Side-chain choices in a minibinder against the toxin MqsR

The target, a type II toxin-antitoxin system MqsR family toxin from Gammaproteobacteria: MGFKDVKSQVITCLENGSYDHEIREKIDVKNLFQCGQLNDDEVIELIRQTRGNEYEYSPHHQAPTIDVHVLKPFKNGKRWYIKFYFIEPDAMFISVHESGV

The starting binder, 92 residues long: SEQEERDAYELITVALALVPEEVEAAGPSESEENVQRILSRVKARAVRIMQERGAVFSEETLARKVQRLIDSGFLVSLVRHMQRRLARRLAQ

Structure prediction before any mutation:
């Protein structure tokens, strides 16, 4: 699955409400989407602004058969870090926060 | 080894496939009791399936590998997600 397809699919998931979150510690710092500091539309906008050179993927640490997608968009002078994977038909978010903080 | 890597990957695939089945059978309640019942059944069934398929790992090692998926929060998050999805479907 290429970056354009990943971007399109996760935006579709967000638009349809077909998403949830993987429970991790410190979500008030590391997952601003889960804790409610960002809404769906704000996350979609960050994702739309992500360029191909700001995308990478790697195996999930606990379930390496799953690819984890990492987006690092730059918006309003801030670098963001967005991390998620798919469990068809949904997206599961791990991280949504400013990087380098 | 290559066979150990394949069996470890297959175990994860089997466990993931069992979650929707066990959630459907046990119902959408997110009570701790129901979540733990689902996880226990997924673990037991995944181990049994891998043994039947001739996995190179012992029963103890297979169980420990599934327990790591549980303890990390990964499998718990998936179970609760599937329970919420089921609840929405039943509420129509």
């Amino acid at each position: 699955m290429g970056f354009k397809d990943v971007k399109s699919q996760v935006i579709t998931c967000l638009e349809n409400g077909s998403y949830d979150h993987e429970i991790r510690e410190k979500i008030d710092v590391k997952n601003l989407f889960q804790c409610g500091q960002l809404n769906d539309d704000e996350v979609i906008e960050l994702i739309r602004q992500t360029r191909g050179n700001e995308y990478e993927y790697s195996p999930h640490h606990q379930a390496p058969t799953i690819d984890v997608h990492v987006l690092k968009p730059f918006k309003n002078g801030k670098r963001w870090y967005i991390k998620f994977y798919f469990i068809e038909p949904d997206a599961m978010f791990i991280s949504v926060h400013e990087s380098g903080v | 080894s290559e066979q150990e890597e394949r069996d470890a990957y297959e175990l994860i695939t089997v466990a993931l496939a069992l979650v929707p089945e066990e959630v459907e059978a046990a119902g959408p309640s997110e009570s701790e009791e129901n979540v733990q019942r689902i996880l226990s059944r997924v673990k037991a069934r995944a181990v049994r399936i891998m043994q039947e398929r001739g996995a190179v790992f012992s029963e103890e090692t297979l169980a420990r590998k599934v327990q790591r998926l549980i303890d990390s929060g990964f499998l718990v998050s998936l179970v609760r997600h599937m329970q919420r999805r089921l609840a929405r479907r039943l509420a129509q």

The target's site combines strand residues, including Asp20, Tyr85, Ile87, Asp90 and Met92, with loops carrying Glu22, Ile23 and the stretch from His60 to Ile66. Binder helices 1 and 3 meet that stretch, while helix 4 reaches across the strands. Every structure and outcome here is computed, and none comes from an experiment. Each variant mutates the incumbent, the best binder so far.

1. What would you expect Y9R with L78V to do to binding? Prediction: strengthen it. In helix 1, Tyr9 lies against target Pro64 and Thr65, whereas Arg9 keeps only Thr65. In helix 4, the shorter Val78 loses leucine's steady contact with target Ile87, though it touches that residue in later models. The contacts do not explain the gain, and neither mutation can take sole credit. Both enter the incumbent.

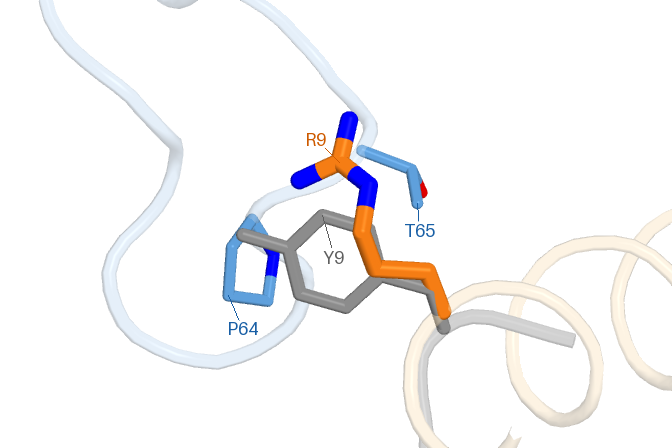
Y9R beside target Pro64 and Thr65, with the old side chain gray, the new one orange and target residues blue. Only one of the repeated predictions is pictured each time, with dashes for its possible hydrogen bonds; some don't hold up in repeat predictions, and the text doesn't count them.

2. Any binding penalty from L16E? Prediction: yes, a large one. Leu16 in helix 1 grazes target Ile66; glutamate grazes Ile66 and Ile87, and binder Val78 now meets Ile87 too. The likely cost is a charge in nonpolar surroundings, without a partner to replace the water it sheds. Leu16 stays.

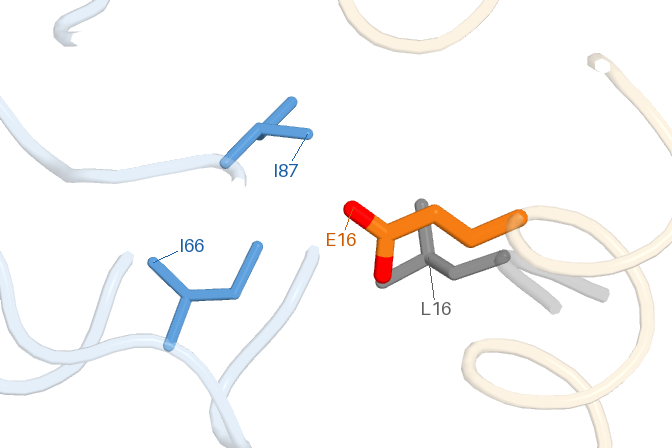
L16E with target Ile66 and Ile87.

3. Does R85K favour or disfavour binding? Prediction: it favours binding. Arg85 in helix 4 forms a salt bridge with target Asp90. Lysine preserves the bridge and also rests against that aspartate, so its slimmer tip may fit the space better. Lys85 joins the incumbent.

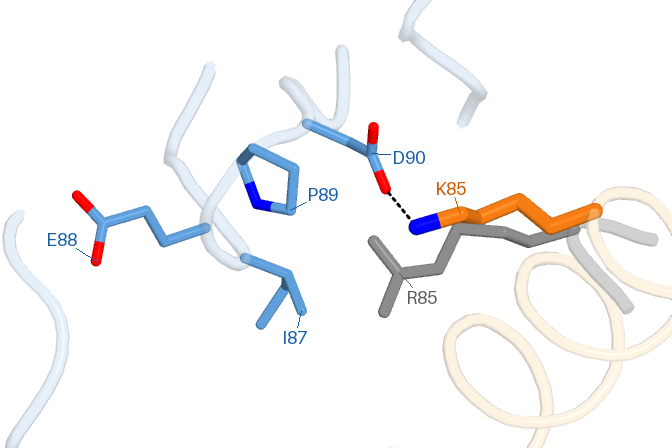
R85K with target Ile87, Glu88, Pro89 and Asp90.

4. Does the H81Y variant lose affinity? Prediction: yes, a great deal. His81 in helix 4 hydrogen-bonds to target Asp20 and Asp90 and nestles against Met92. Tyrosine touches the same residues but loses the bond to Asp20, and binder Lys85 sits less snugly on Asp90. Histidine's compact ring, with its two nitrogens, probably links the aspartates in a way a single hydroxyl cannot. His81 stays.

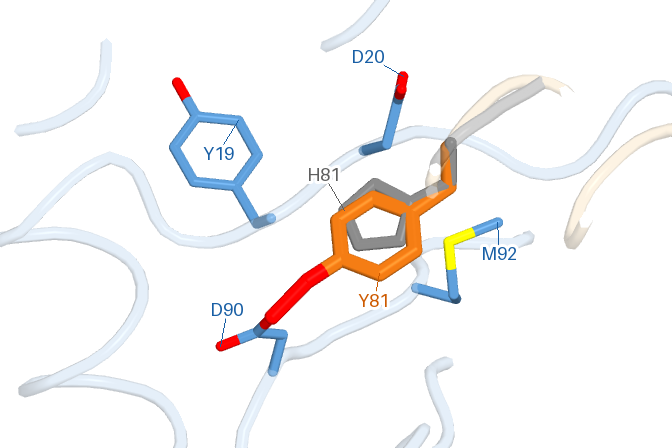
H81Y with target Tyr19, Asp20, Asp90 and Met92.

5. Is F74N deleterious to binding? Prediction: yes, severely. Phe74, at the start of helix 4, sits among target His60, Ala63, Ile66 and Tyr85. The variant cannot be placed reliably, so its contacts are unknown, but a small polar amide is presumably a poor substitute for a ring in this largely nonpolar pocket. The incumbent stands.

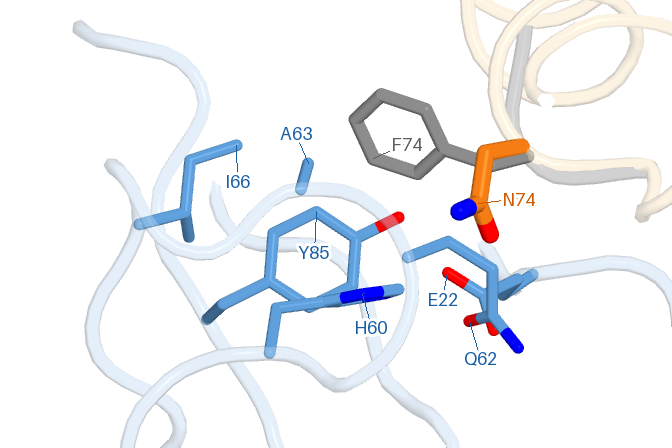
F74N laid onto the earlier design's pose, with target His60, Ala63, Ile66 and Tyr85.

6. What should R9M with H81Y do to binding, if anything? Prediction: weaken it greatly. Met9 keeps arginine's contact with target Thr65. Tyr81 reaches target Tyr19 but again lacks the Asp20 hydrogen bond. Binder Ile12 and Lys85 lose their packing against target Pro64 and Asp90 respectively, while binder Phe74 gains target Gln62. H81Y was costly alone and could account for this result, leaving methionine's effect unclear. Neither is kept.

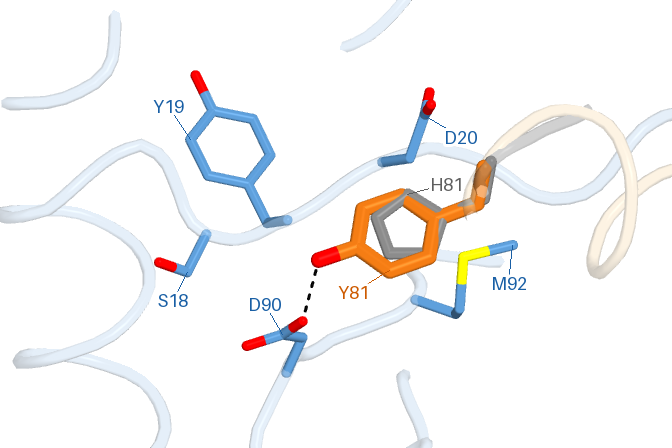
H81Y with target Ser18, Tyr19, Asp20, Asp90 and Met92.

7. Any binding penalty from R9P with F74V? Prediction: yes, a heavy one. Pro9 only brushes target Thr65, and Val74 retains just His60 of the target pocket. Binder Leu69 shifts from target Gln62 to Ala63. Proline may disturb helix 1 and valine probably underfills the pocket, but their effects cannot be separated. Both are dropped.

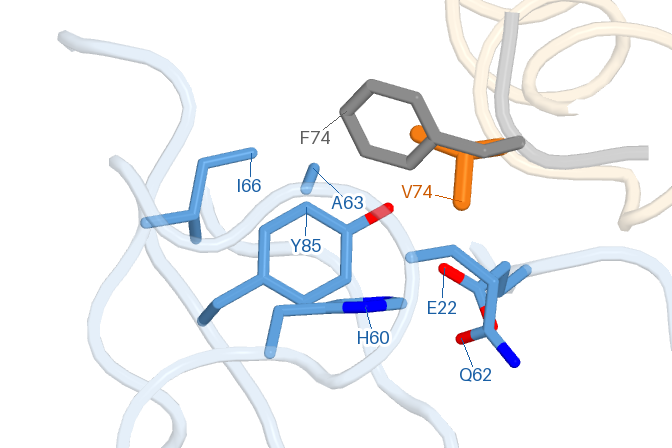
F74V with target His60, Ala63, Ile66 and Tyr85.

8. Would you say I12R favours or disfavours binding? Prediction: it strongly disfavours binding. Ile12 in helix 1 covers target Ala63 and Pro64. Arginine keeps only Pro64, although binder Phe74 picks up target Gln62. A long, charged side chain seems ill suited to this small nonpolar patch. Ile12 stays.

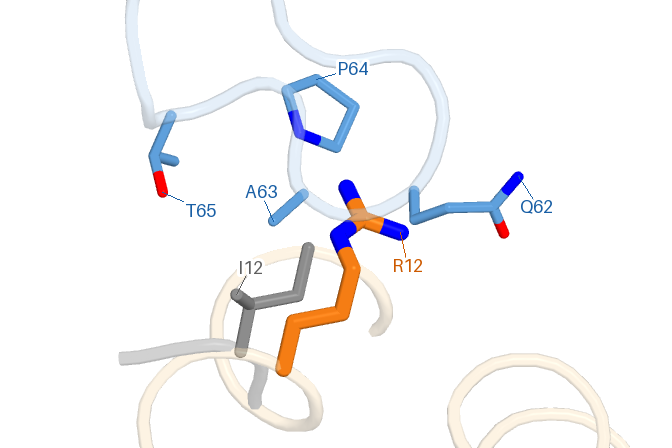
I12R with target Gln62, Ala63, Pro64 and Thr65.

9. Does the S77I variant lose affinity? Prediction: yes, affinity is lost. Ser77 in helix 4 touches target Glu22 and hydrogen-bonds to the backbone of target Ile23. Isoleucine keeps the Glu22 contact but has no hydroxyl for the bond, and binder Val76 also loses hold of Ile23. Either loss could contribute. Ser77 stays.

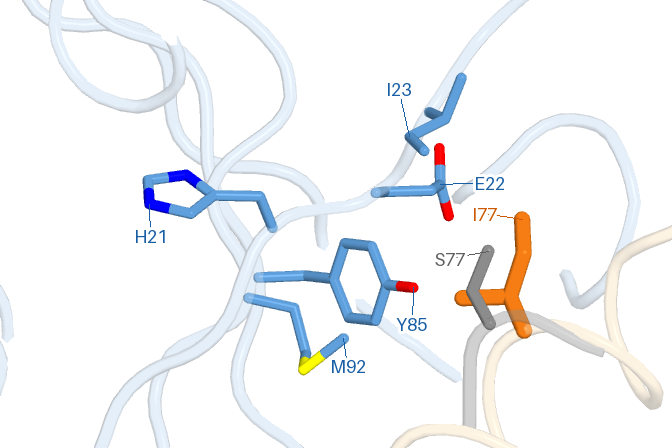
S77I with target His21, Glu22 and Ile23.

10. Is H81Q deleterious to binding? Prediction: yes, markedly. Glutamine can form hydrogen bonds, yet no trustworthy pose emerges to show it replacing histidine between target Asp20 and Asp90. Taken with tyrosine, this suggests that the geometry of the polar groups matters. The incumbent is unchanged.

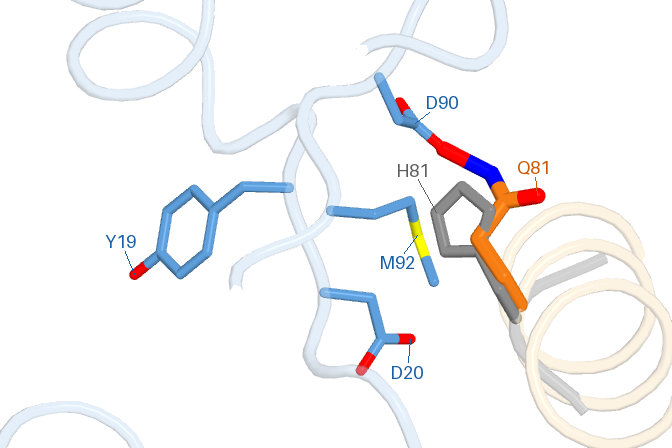
H81Q with target Tyr19, Asp20, Asp90 and Met92.

11. What would you expect S1G to do to binding? Prediction: probably nothing. Neither serine nor glycine makes a lasting target contact from the binder's amino terminus, which fits the similar outcome. Ser1 stays.

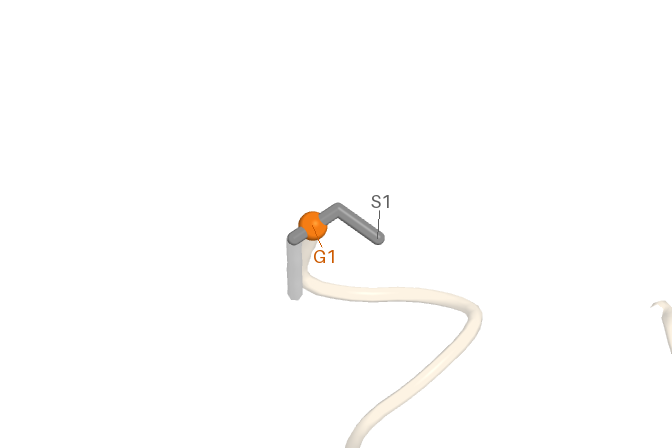
S1G, with no target residue close enough to draw.

12. Any binding penalty from F74I with R80V? Prediction: yes, a large one. Ile74 keeps target His60 and Tyr85 but gives up Ala63 and Ile66. Further along helix 4, Val80 settles against target Ile23, which arginine only skimmed. Binder Val76 loses that same partner, and binder Leu69 loses target Gln62. The missing ring is a plausible cause, though R80V is untested alone. Neither is kept.

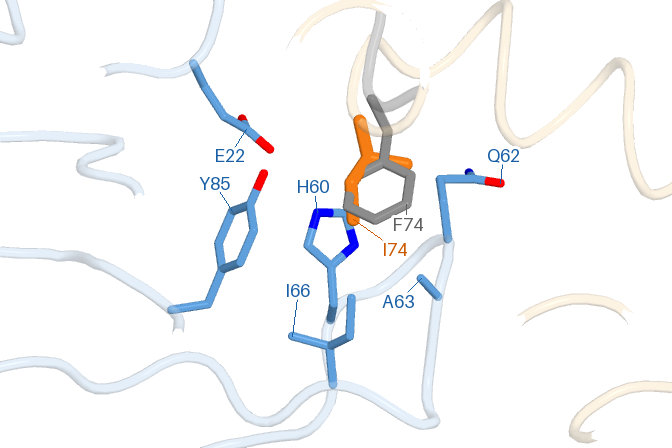
F74I with target His60, Ala63, Ile66 and Tyr85.

13. Does F74K favour or disfavour binding? Prediction: it sharply disfavours binding. As with asparagine, the placement is too uncertain to read contacts from. Lysine would presumably bring a charge and a flexible chain into a pocket that suits a flat, nonpolar ring. Phe74 stays.

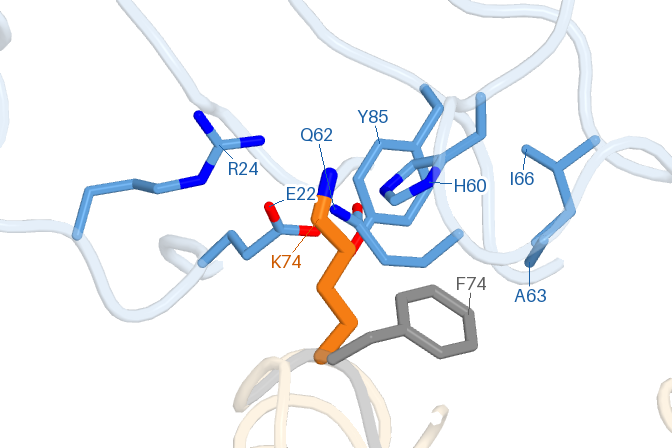
F74K laid onto the earlier design's pose, with target His60, Ala63, Ile66 and Tyr85.

14. Does the variant with R9S and I12M lose affinity? Prediction: yes, a lot. Ser9 scarcely reaches target Thr65, while Met12 keeps target Ala63 and trades Pro64 for Thr65. Helix 1 may fit this loop less well, but either mutation could be responsible. The incumbent stands.

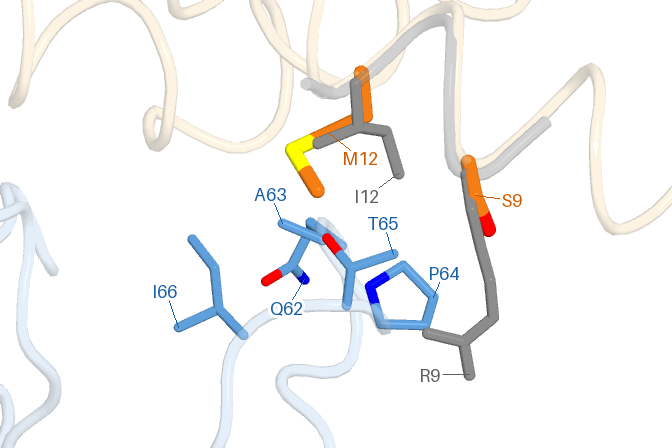
I12M and R9S with target Ala63, Pro64 and Thr65.

15. Is V76G with S77D deleterious to binding? Prediction: yes, deleterious. Gly76 gives up valine's contact with target Ile23 and may loosen helix 4. Asp77 preserves the hydrogen bond to the Ile23 backbone and adds a salt bridge to target Arg24, but puts its negative charge against target Glu22. The new bridge apparently cannot offset the combined costs. Both are dropped.

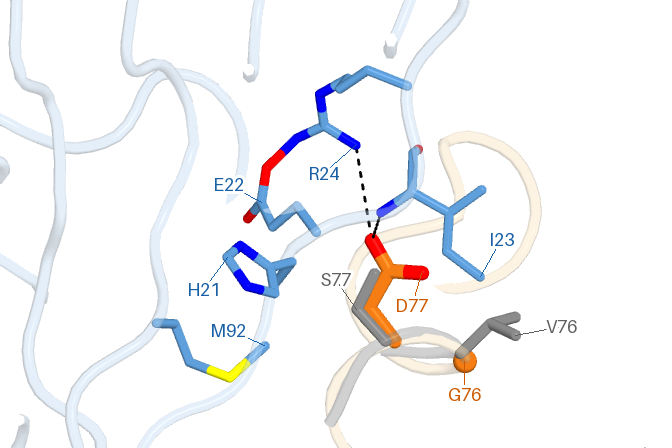
S77D and V76G with target Glu22, Ile23 and Arg24.

16. What might S72E do to the strength of binding? Prediction: weaken it. Ser72 at the end of helix 3 lies against target Gln62, and so does glutamate. The contacts leave this result unexplained. Ser72 stays.

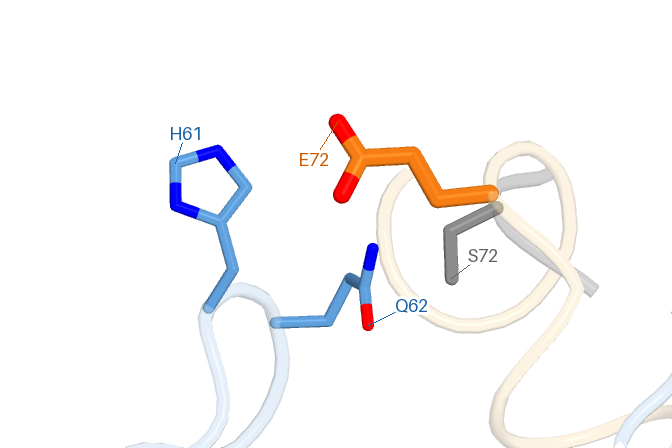
S72E with target His61 and Gln62.

17. Any binding penalty from L16E, now that the binder carries Lys85? Prediction: yes, again a large one. Glutamate skims target Ile66 and Ile87 where leucine skimmed only Ile66. With such light contact, leucine may also matter for the binder's own helix packing. Leu16 stays.

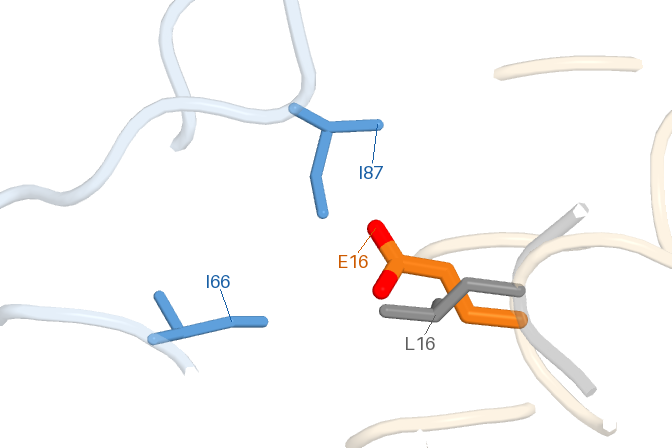
L16E beside target Ile66 and Ile87.

18. Would G73K favour or disfavour binding? Prediction: it favours binding. Gly73, in the loop between helices 3 and 4, hardly reaches target Ile23, whereas lysine lies against it. Lysine's hydrocarbon stem probably covers the isoleucine while its charged tip stays in water. Lys73 joins the incumbent.

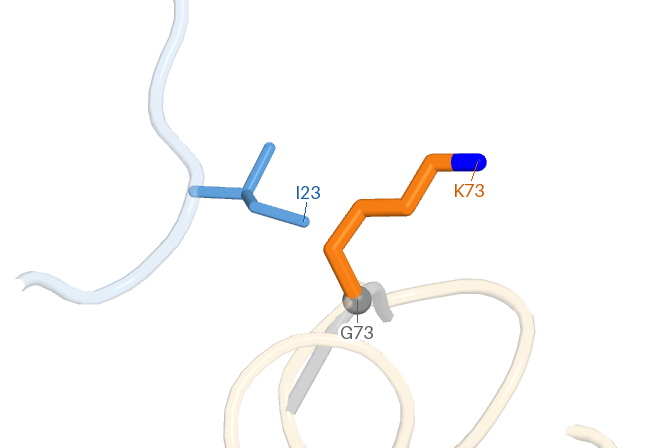
G73K with target Ile23.

19. Does the V78T variant lose affinity? Prediction: yes, affinity is lost. In the incumbent, Val78 rests on target Ile87, while threonine holds no steady contact. The two are nearly the same size, so exchanging a methyl for a hydroxyl beside a nonpolar partner is the likely cost. Val78 stays.

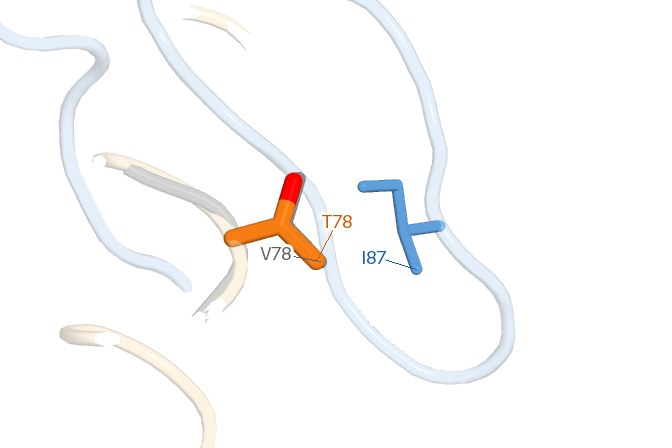
V78T with target Ile87.

The best design overall carries Y9R, G73K, L78V and R85K. It is predicted to bind far better than the start, with a confidently modelled interface.

Its sequence: SEQEERDARELITVALALVPEEVEAAGPSESEENVQRILSRVKARAVRIMQERGAVFSEETLARKVQRLIDSKFLVSVVRHMQRKLARRLAQ

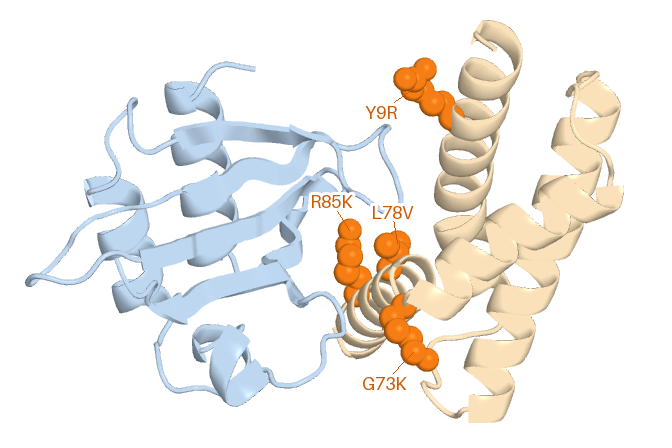
The whole final complex, with the target pale blue, the binder pale orange and side chains that differ from the start as orange spheres.

What, then, does this target want? The predictions favour an interface built around binder helix 4. Aromatic Phe74 fills the pocket of target His60, Ala63, Ile66 and Tyr85, and His81 links target Asp20 and Asp90, which also pair with binder Arg84 and Lys85. Between these anchors, they favour a small hydroxyl at binder position 77 for the target's Ile23 backbone and a nonpolar side chain at 78 for its Ile87.

Around that core, the preferred binder has Lys73 and Val76 against target Ile23, Ile12 on target Ala63 and Pro64, and Ser72 beside target Gln62. The predictions argue against replacing binder Phe74 or His81, putting arginine at 12 or glutamate at 16 or 72, removing the hydroxyl at 77, or adding one at 78.